Our target is an acetyltransferase from Actinomycetota: MTLSTDMTVTRSPDRRRYEAAVNGTTVAGFIDYQETSELVVLSHTDVDASFEGRGVGSALARAALDDVRDRGLKALVVCPFILGWLRRHREYRDVLFNAPPAKVTD

We start from this nanobody, numbered sequentially along the chain: EVQLVESGGGLVQTGGSLRLSCTASGSTFSNMWLGWYRQVPGTQYELVAGITTDGSIYYEDSVKGRFTISRDNAKNTLYLQMNSLKPEDTGMYYCAGYDFSRITLSWGQGTQVTVSS

Predicted structure:
């Protein structure tokens, strides 16, 4: 892989996911989420097999966590892919929800 | 509302084993993501292991191969089998659960694990 110049990640509130689109029309992957008043719960990551190795998952994780930070929210990351990615991207630890013993309810 | 209660912590020598349990009440346990967090005093909480509703599992690198997370939906119980314990595993261990249908996050009170040299 060299450059991925045509990939855009956007948040789709109607579908409750972050979507990576290639060439403006092809969805290469997504992260499902649920949202409370204080949390964005990143629940599932799917990258199309034909786009593996092109940085789609990394782009999704970065865009989602940047968006959560920009909105003043915290991320509860339950998705194993994003958790694994976070081991290599410790600069996002400030976005992670980890505040026991308080219970979060809606 | 889900209530989570941890048990099974204690004092153990290096190389020993402990099994933590977390029993949930008041919710549909099978529709919850579940995880174990730990805190060494003076540090941030970290996710040690997590298990999704469909059974996909995450382990933090330092515990992989030594710890096993599992869930028993019939008993509303989450487990953490901790083998080959090291002093670095010492900390307060918390059970956490996110209920996807109620959109709620719950934490237990924590159970202390102390591993002596």
């Amino acid at each position: 892989m060299t450059l991925s110049t045509d990939m855009t990640v956007t948040r789709s509130p109607d579908r409750r996911r972050y979507e990576a689109a290639v060439n403006g029309t092809t969805v290469a992957g997504f992260i499902d989420y649920q949202e409370t008043s204080e949390l964005v719960v990143l629940s599932h990551t799917d990258v199309d097999a034909s786009f593996e190795g092109r940085g789609v998952g990394s782009a999704l994780a970065r865009a989602a966590l940047d968006d959560v930070r920009d909105r003043g929210l915290k991320a509860l990351v339950v998705c194993p892919f994003i958790l694994g990615w976070l081991r290599r991207h410790r600069e996002y630890r400030d976005v992670l929800f980890n505040a026991p013993p308080a219970k979060v309810t809606d | 509302e889900v209530q989570l209660v941890e048990s099974g912590g204690g004092l153990v020598q290096t190389g020993g084993s402990l099994r933590l349990s977390c029993t949930a009440s008041g919710s549909t346990f099978s529709n919850m993501w579940l995880g174990w967090y730990r805190q060494v005093p003076g540090t941030q909480y970290e996710l040690v292991a997590g298990i999704t509703t469909d059974g996909s599992i995450y382990y933090e690198d330092s515990v992989k191969g030594r710890f096993t997370i599992s869930r028993d939906n019939a008993k509303n119980t989450l487990y953490l089998q901790m083998n080959s314990l090291k002093p670095e595993d010492t900390g307060m261990y918390y059970c956490a659960g996110y209920d996807f249908s109620r959109i709620t996050l719950s934490w237990g009170q924590g159970t202390q694990v102390t591993v002596s040299s």

Every structure and every change in binding here is a prediction, not a measurement.

Swapping in Y58M/L105Y is predicted to leave the nanobody a far weaker binder. At the start, its Y58 in CDR2 rests against target L83, while its L105 in CDR3 lies against target L76 and F97. With both hydrophobic contacts altered, the nanobody can no longer be placed reliably on the target. We can't say which substitution is responsible, and the starting design remains the incumbent, our best so far.

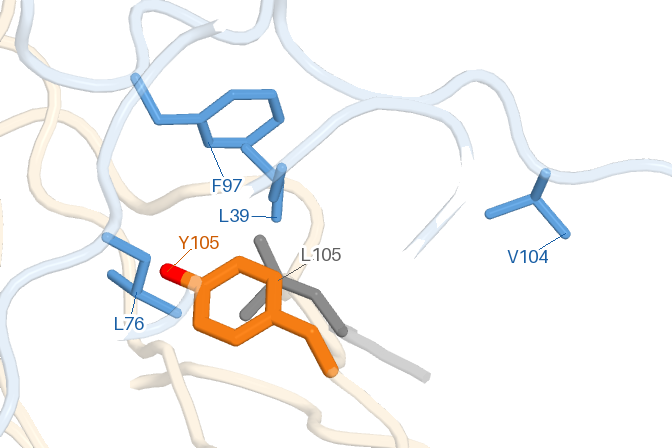
L105Y is shown with the old side chain in gray and the new in orange, near target L39, L76 and F97 in blue. In every panel, a dashed line is a polar contact in that particular model; the description keeps to bonds found in a majority of the models.

The T52L/T53P variant is thought to be better able to bind the target. Binder T52 touches only target P80, whereas leucine reaches both V78 and P80, and a longer, nonpolar side chain plausibly suits that greasy pair. Binder position 53 makes no steady contact before or after, though proline may stiffen the loop. Elsewhere, the binder's framework Y45 picks up target N98. Both substitutions go into the new incumbent.

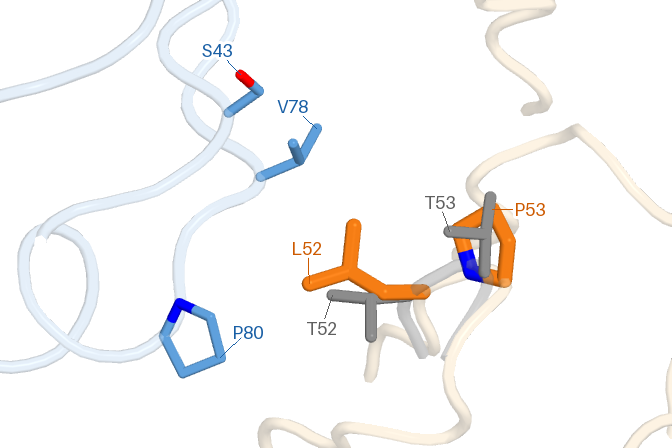
Here is T52L/T53P, with target S43, V78 and P80.

S56K/Y58W is worth a look, because it is predicted to impair binding. Binder position 56 only grazes target P80, as serine or as lysine. Tryptophan at 58 keeps the tyrosine's contact with target L83 and adds R87 on the same helix. So the design touches more of the target and still fares worse, which the contacts don't explain. We keep the incumbent.

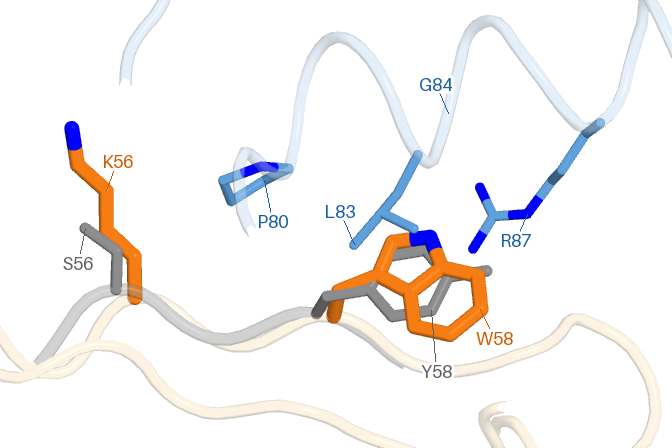
S56K/Y58W appears beside target P80, L83, G84 and R87.

With Y59K/L105V in place, computed binding falls sharply. Binder position 59 hardly meets target R87 either way. Valine at 105 keeps target F97 and adds L39, and binder I103 settles against target Q34. But binder F100 loses its backbone hydrogen bond to that glutamine, suggesting that a shift in CDR3 costs more than the new contacts return. Neither substitution is kept.

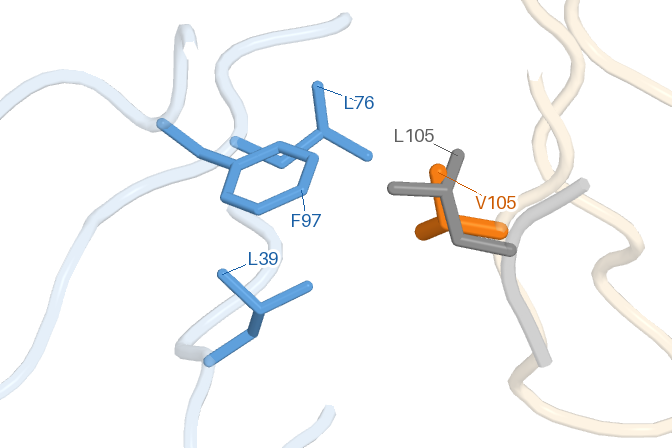
This view shows L105V with target L39, L76 and F97.

Swapping in Y98G/I103L is expected to leave a much weaker binder. In the incumbent, binder Y98 hydrogen-bonds to target Q34 and lies against Q34, V41 and L76, all on strands, while binder I103 just skims target Q34, E35 and T36. Glycine removes the whole ring and loosens the backbone, a likely reason that no dependable complex emerges, although the leucine could contribute too.

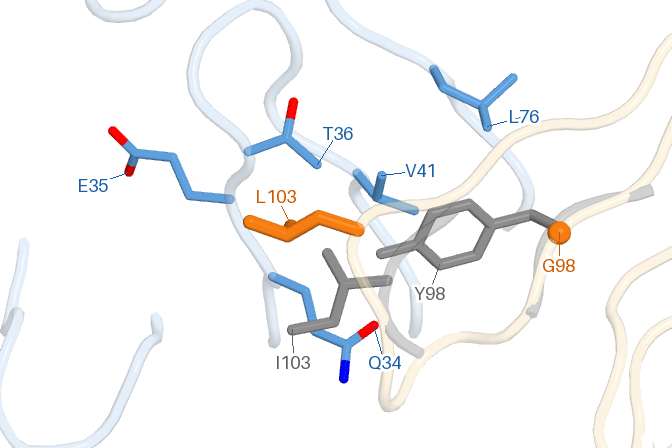
Y98G/I103L is laid onto the incumbent's pose, near target Q34, E35, T36, V41 and L76.

The L52V/Y98I variant is thought to be far less able to bind. Its position on the target is uncertain, so we can only reason from what is removed. Valine shortens the side chain that spans target V78 and P80. Isoleucine is hydrophobic, but it has neither tyrosine's flat face nor a group to hydrogen-bond with target Q34. The incumbent stands.

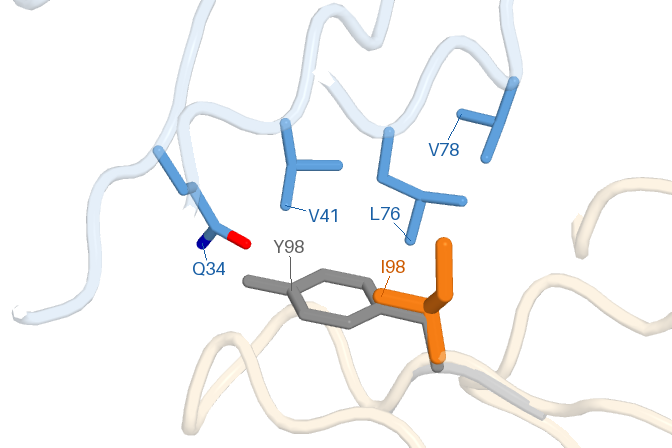
Y98I is overlaid on the incumbent's pose, with target Q34, V41, L76 and V78.

W33S/Y58H deserves a look, because it severely impairs modelled binding. The incumbent's W33, in CDR1, leans on target V78, and its Y58 on target L83. Serine and histidine are smaller and more polar than the residues they replace, and presumably cover those hydrophobic side chains poorly. There is no trustworthy arrangement in which to check that, and we drop the pair.

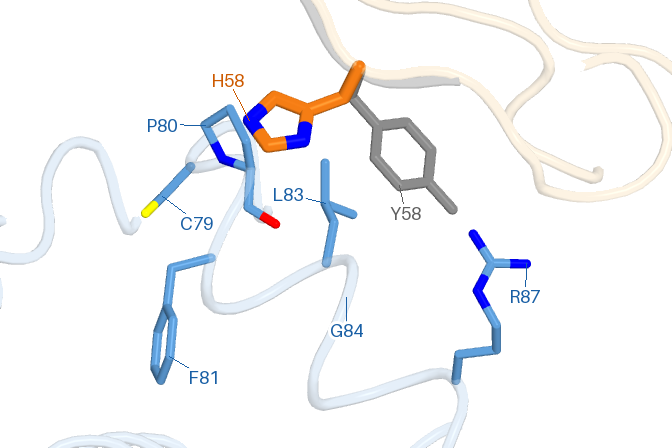
Y58H is placed on the incumbent's pose, near target P80, L83 and R87.

With W33L/Y98W in place, predicted binding falls steeply. This design takes the large ring away from target V78 and puts a larger one where tyrosine meets target Q34, V41 and L76. It finds no convincing way to sit on the target, and this result alone can't tell us whether one substitution or both are at fault. The incumbent is unchanged.

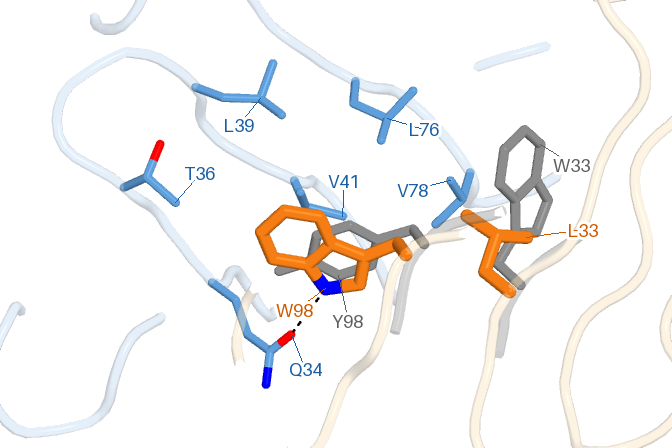
Here we see W33L/Y98W with target Q34, V41, L76 and V78.

Swapping in Y98W/I103P is predicted to make the nanobody a stronger binder. Tryptophan, which can donate a hydrogen bond from its ring nitrogen, keeps the bond to target Q34. It still touches target Q34 and V41, and trades L76 for T36 and L39. Proline at 103 now sits against target Q34, which isoleucine only brushed. This becomes the incumbent. Since W98 is accommodated here, W33L looks like the likelier problem in the previous design.

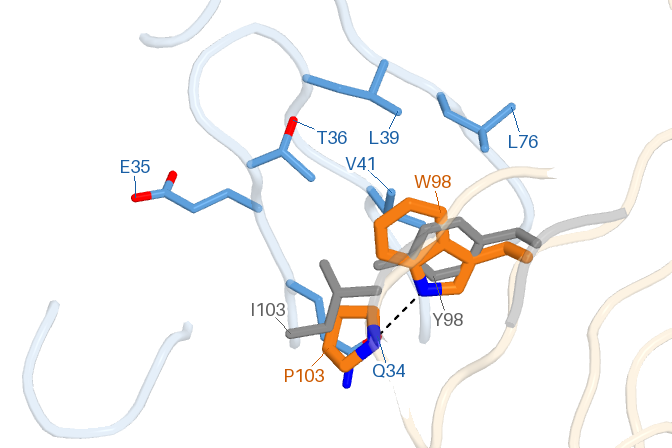
Y98W/I103P is drawn with target Q34, T36, L39, V41 and L76.

The L52T/Y58W/W98F variant is thought to leave the nanobody much less able to bind. Threonine lets go of target P80 and scarcely reaches V78, while tryptophan at 58 simply keeps target L83. Phenylalanine touches target V41 and L76 but cannot hydrogen-bond to Q34, and binder P103 loses that glutamine too. Binder L105 gains target L39, apparently too little to offset losses at two sites, so we keep none of this.

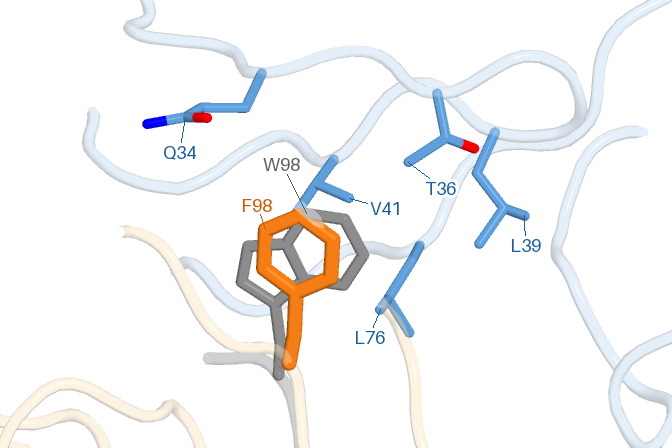
W98F is shown among target Q34, T36, L39, V41 and L76.

D54G/W98Y is worth examining, because it is expected to impair binding. Binder position 54 has no stable contact in either form. Tyrosine keeps the hydrogen bond to target Q34 and regains L76, but gives up T36 and L39. Binder W33 also loses target L76, and binder P103 loses target Q34. That suggests tryptophan fills this site better, though glycine's flexibility may matter as well. W98 and D54 stay in the incumbent.

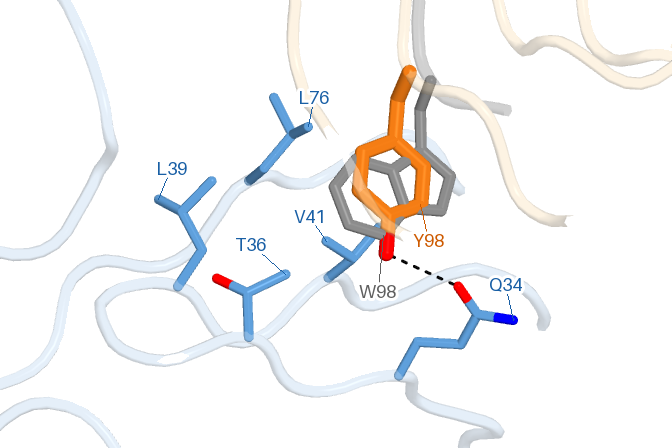
This close-up shows W98Y with target Q34, T36, L39, V41 and L76.

With L52I/F100E in place, modelled binding drops a long way. Binder F100 lies against target S43 and hydrogen-bonds to Q34 through its backbone. Glutamate could in principle keep that bond, but it replaces a ring with a charge that may be costly to bury. Isoleucine, meanwhile, changes the shape presented to target V78 and P80. No reliable complex is available to separate these effects, and both are discarded.

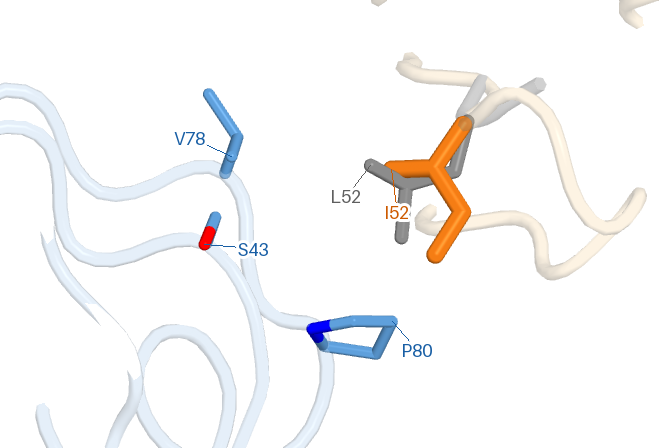
L52I appears with target S43, V78 and P80.

Swapping in Y58W/W98L is expected to leave a far weaker binder. Tryptophan at 58 spreads across target P80, L83 and R87, but leucine at 98 holds only target V41, without the hydrogen bond to Q34. Binder L105 gains target L76 as binder W33 loses it, and binder L52 slips off target V78. Broader contact with the helix seems unable to make up for a poorer fit on the strands, so the incumbent holds.

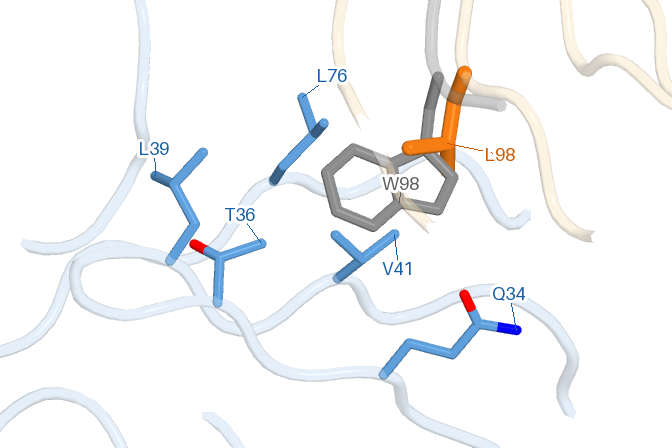
Here is W98L, beside target Q34, T36, L39, V41 and L76.

The S56K/Y58W/P103Y variant is thought to be better able to bind. Lysine at 56 still only grazes target P80, while tryptophan at 58 covers target P80 as well as L83. Tyrosine at 103 takes over the proline's place against target Q34, and binder W98 eases away from that residue while keeping its hydrogen bond. All three enter the incumbent. Remember that S56K/Y58W lost earlier. The binder now has W98 and Y103, so the tyrosine may supply the gain, or the pair may depend on its surroundings.

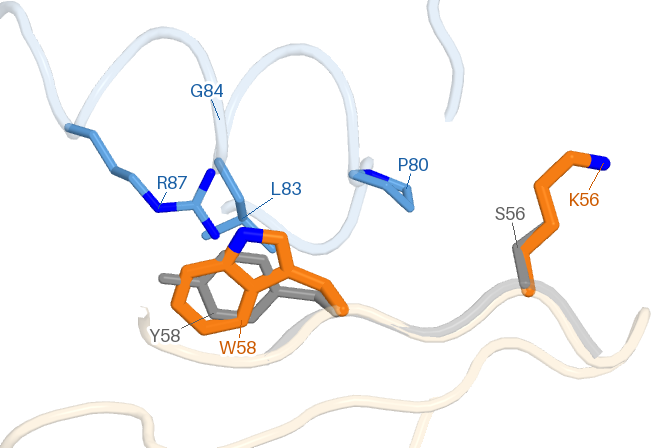
S56K/Y58W is seen here with target P80, L83, G84 and R87.

L52G/I57Y merits a look, because it is predicted to weaken binding. Glycine gives up the leucine's contacts with target V78 and P80, and tyrosine at 57 skims P80 just as isoleucine does. Binder K64 is no longer close to the like charge of target R87, which should help, but uncovering the hydrophobic patch probably costs more. We stay with the incumbent.

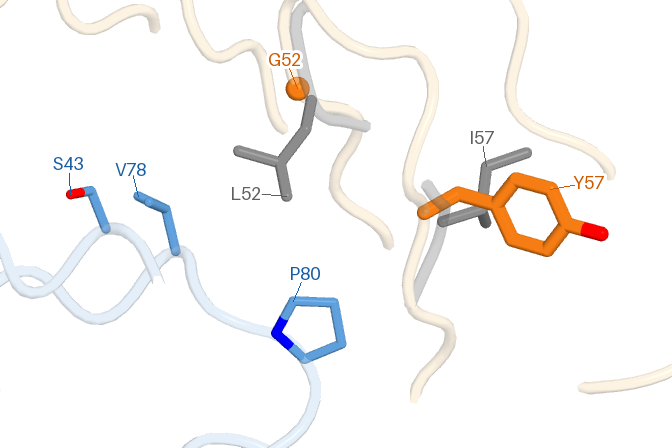
This view has L52G/I57Y with target S43, V78 and P80.

With L52F/F100W in place, computed binding falls heavily. Both substitutions enlarge side chains already in contact, binder L52 with target V78 and P80, and binder F100 with target Q34 and S43. Crowding is a reasonable guess, but the design has no well-defined placement to confirm it, and it is set aside.

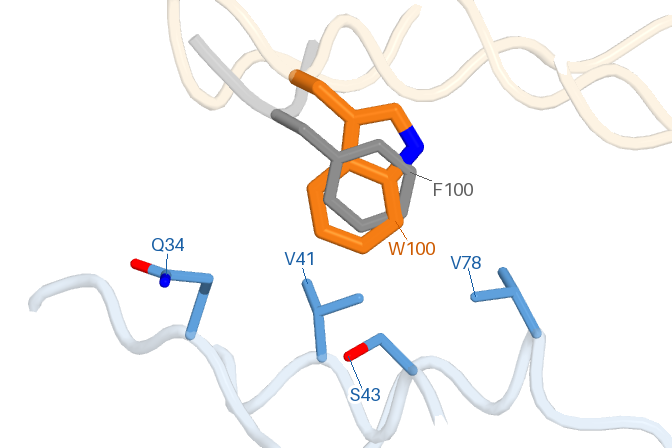
F100W is drawn beside target Q34, V41, S43 and V78.

Swapping in W33V/L52W is predicted to leave a much weaker binder. The incumbent's W33 covers target L76 and V78, and its L52 covers target V78 and P80. Shrinking one and enlarging the other yields no credible complex. Although they share a target residue, bulk at one position apparently can't stand in for bulk at the other. Neither substitution goes forward.

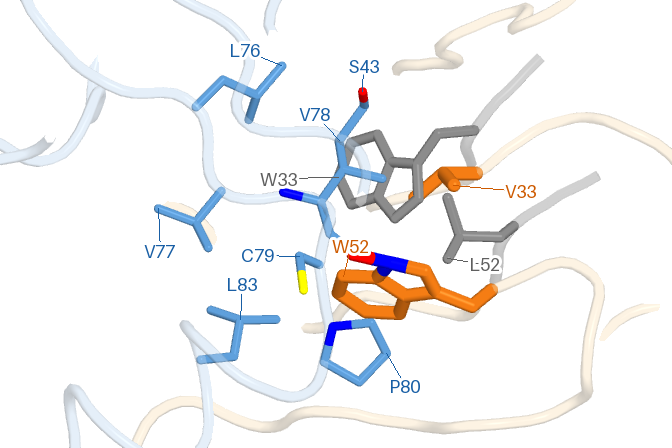
W33V/L52W appears with target L76, V78, P80 and L83.

The W33F/W58Y variant is thought to be less able to bind the target. Phenylalanine keeps target V78 but no longer reaches L76. Tyrosine at 58 keeps target L83 and gains a hydrogen bond to R87, yet loses P80. Both smaller rings cover less of the hydrophobic surface, and the new bond seems not to compensate. The incumbent stays.

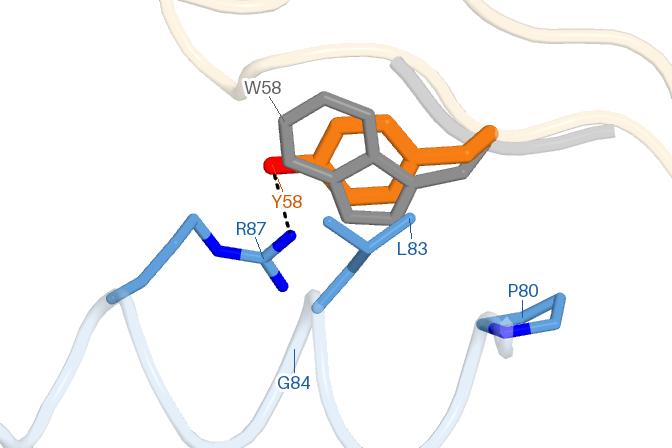
W58Y is shown with target P80, L83, G84 and R87.

The best design overall, then, carries T52L/T53P/S56K/Y58W/Y98W/I103Y. It is predicted to bind far better than the start, with a confidently modelled interface, and this is its sequence: EVQLVESGGGLVQTGGSLRLSCTASGSTFSNMWLGWYRQVPGTQYELVAGILPDGKIWYEDSVKGRFTISRDNAKNTLYLQMNSLKPEDTGMYYCAGWDFSRYTLSWGQGTQVTVSS

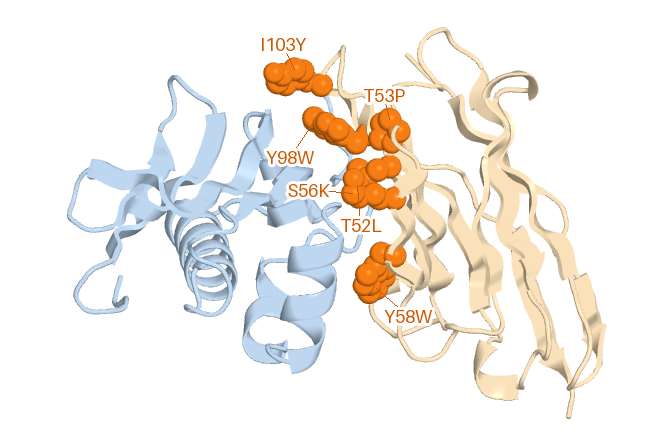
The whole final complex shows the target in pale blue and the binder in pale orange, with side chains that differ from the start as orange spheres.

So what does this target want? On its strands, the predictions favor aromatic rings combined with hydrogen bonds to target Q34. Binder position 98 does best as tryptophan, which supplies such a bond while covering target T36, L39 and V41, with tyrosine the runner-up. Binder F100 adds a backbone hydrogen bond, and binder Y103 leans on the same glutamine.

Along target L76, V78, P80 and L83, the predictions favor well-fitted hydrophobic side chains: tryptophan at binder 33, leucine at 52, and a large aromatic at 58, where tryptophan succeeds only in some company. Around these, binder L47 meets target L83 and binder D61 forms a salt bridge with target R87, while binder Y45, L105 and W107 line the target loop from F97 to P101. The framework residues are never varied here, so their importance is inferred from contacts alone.

The predictions disfavor designs that shrink binder 33, move 52 away from leucine, remove the hydrogen-bonding ring at 98, or replace F100 or L105. Because every design changes several residues at once, these are patterns across designs, with no single substitution proven responsible. The common thread is that extra contact elsewhere does not rescue predicted binding once a hydrogen bond to target Q34 or the cover over target V78 is lost.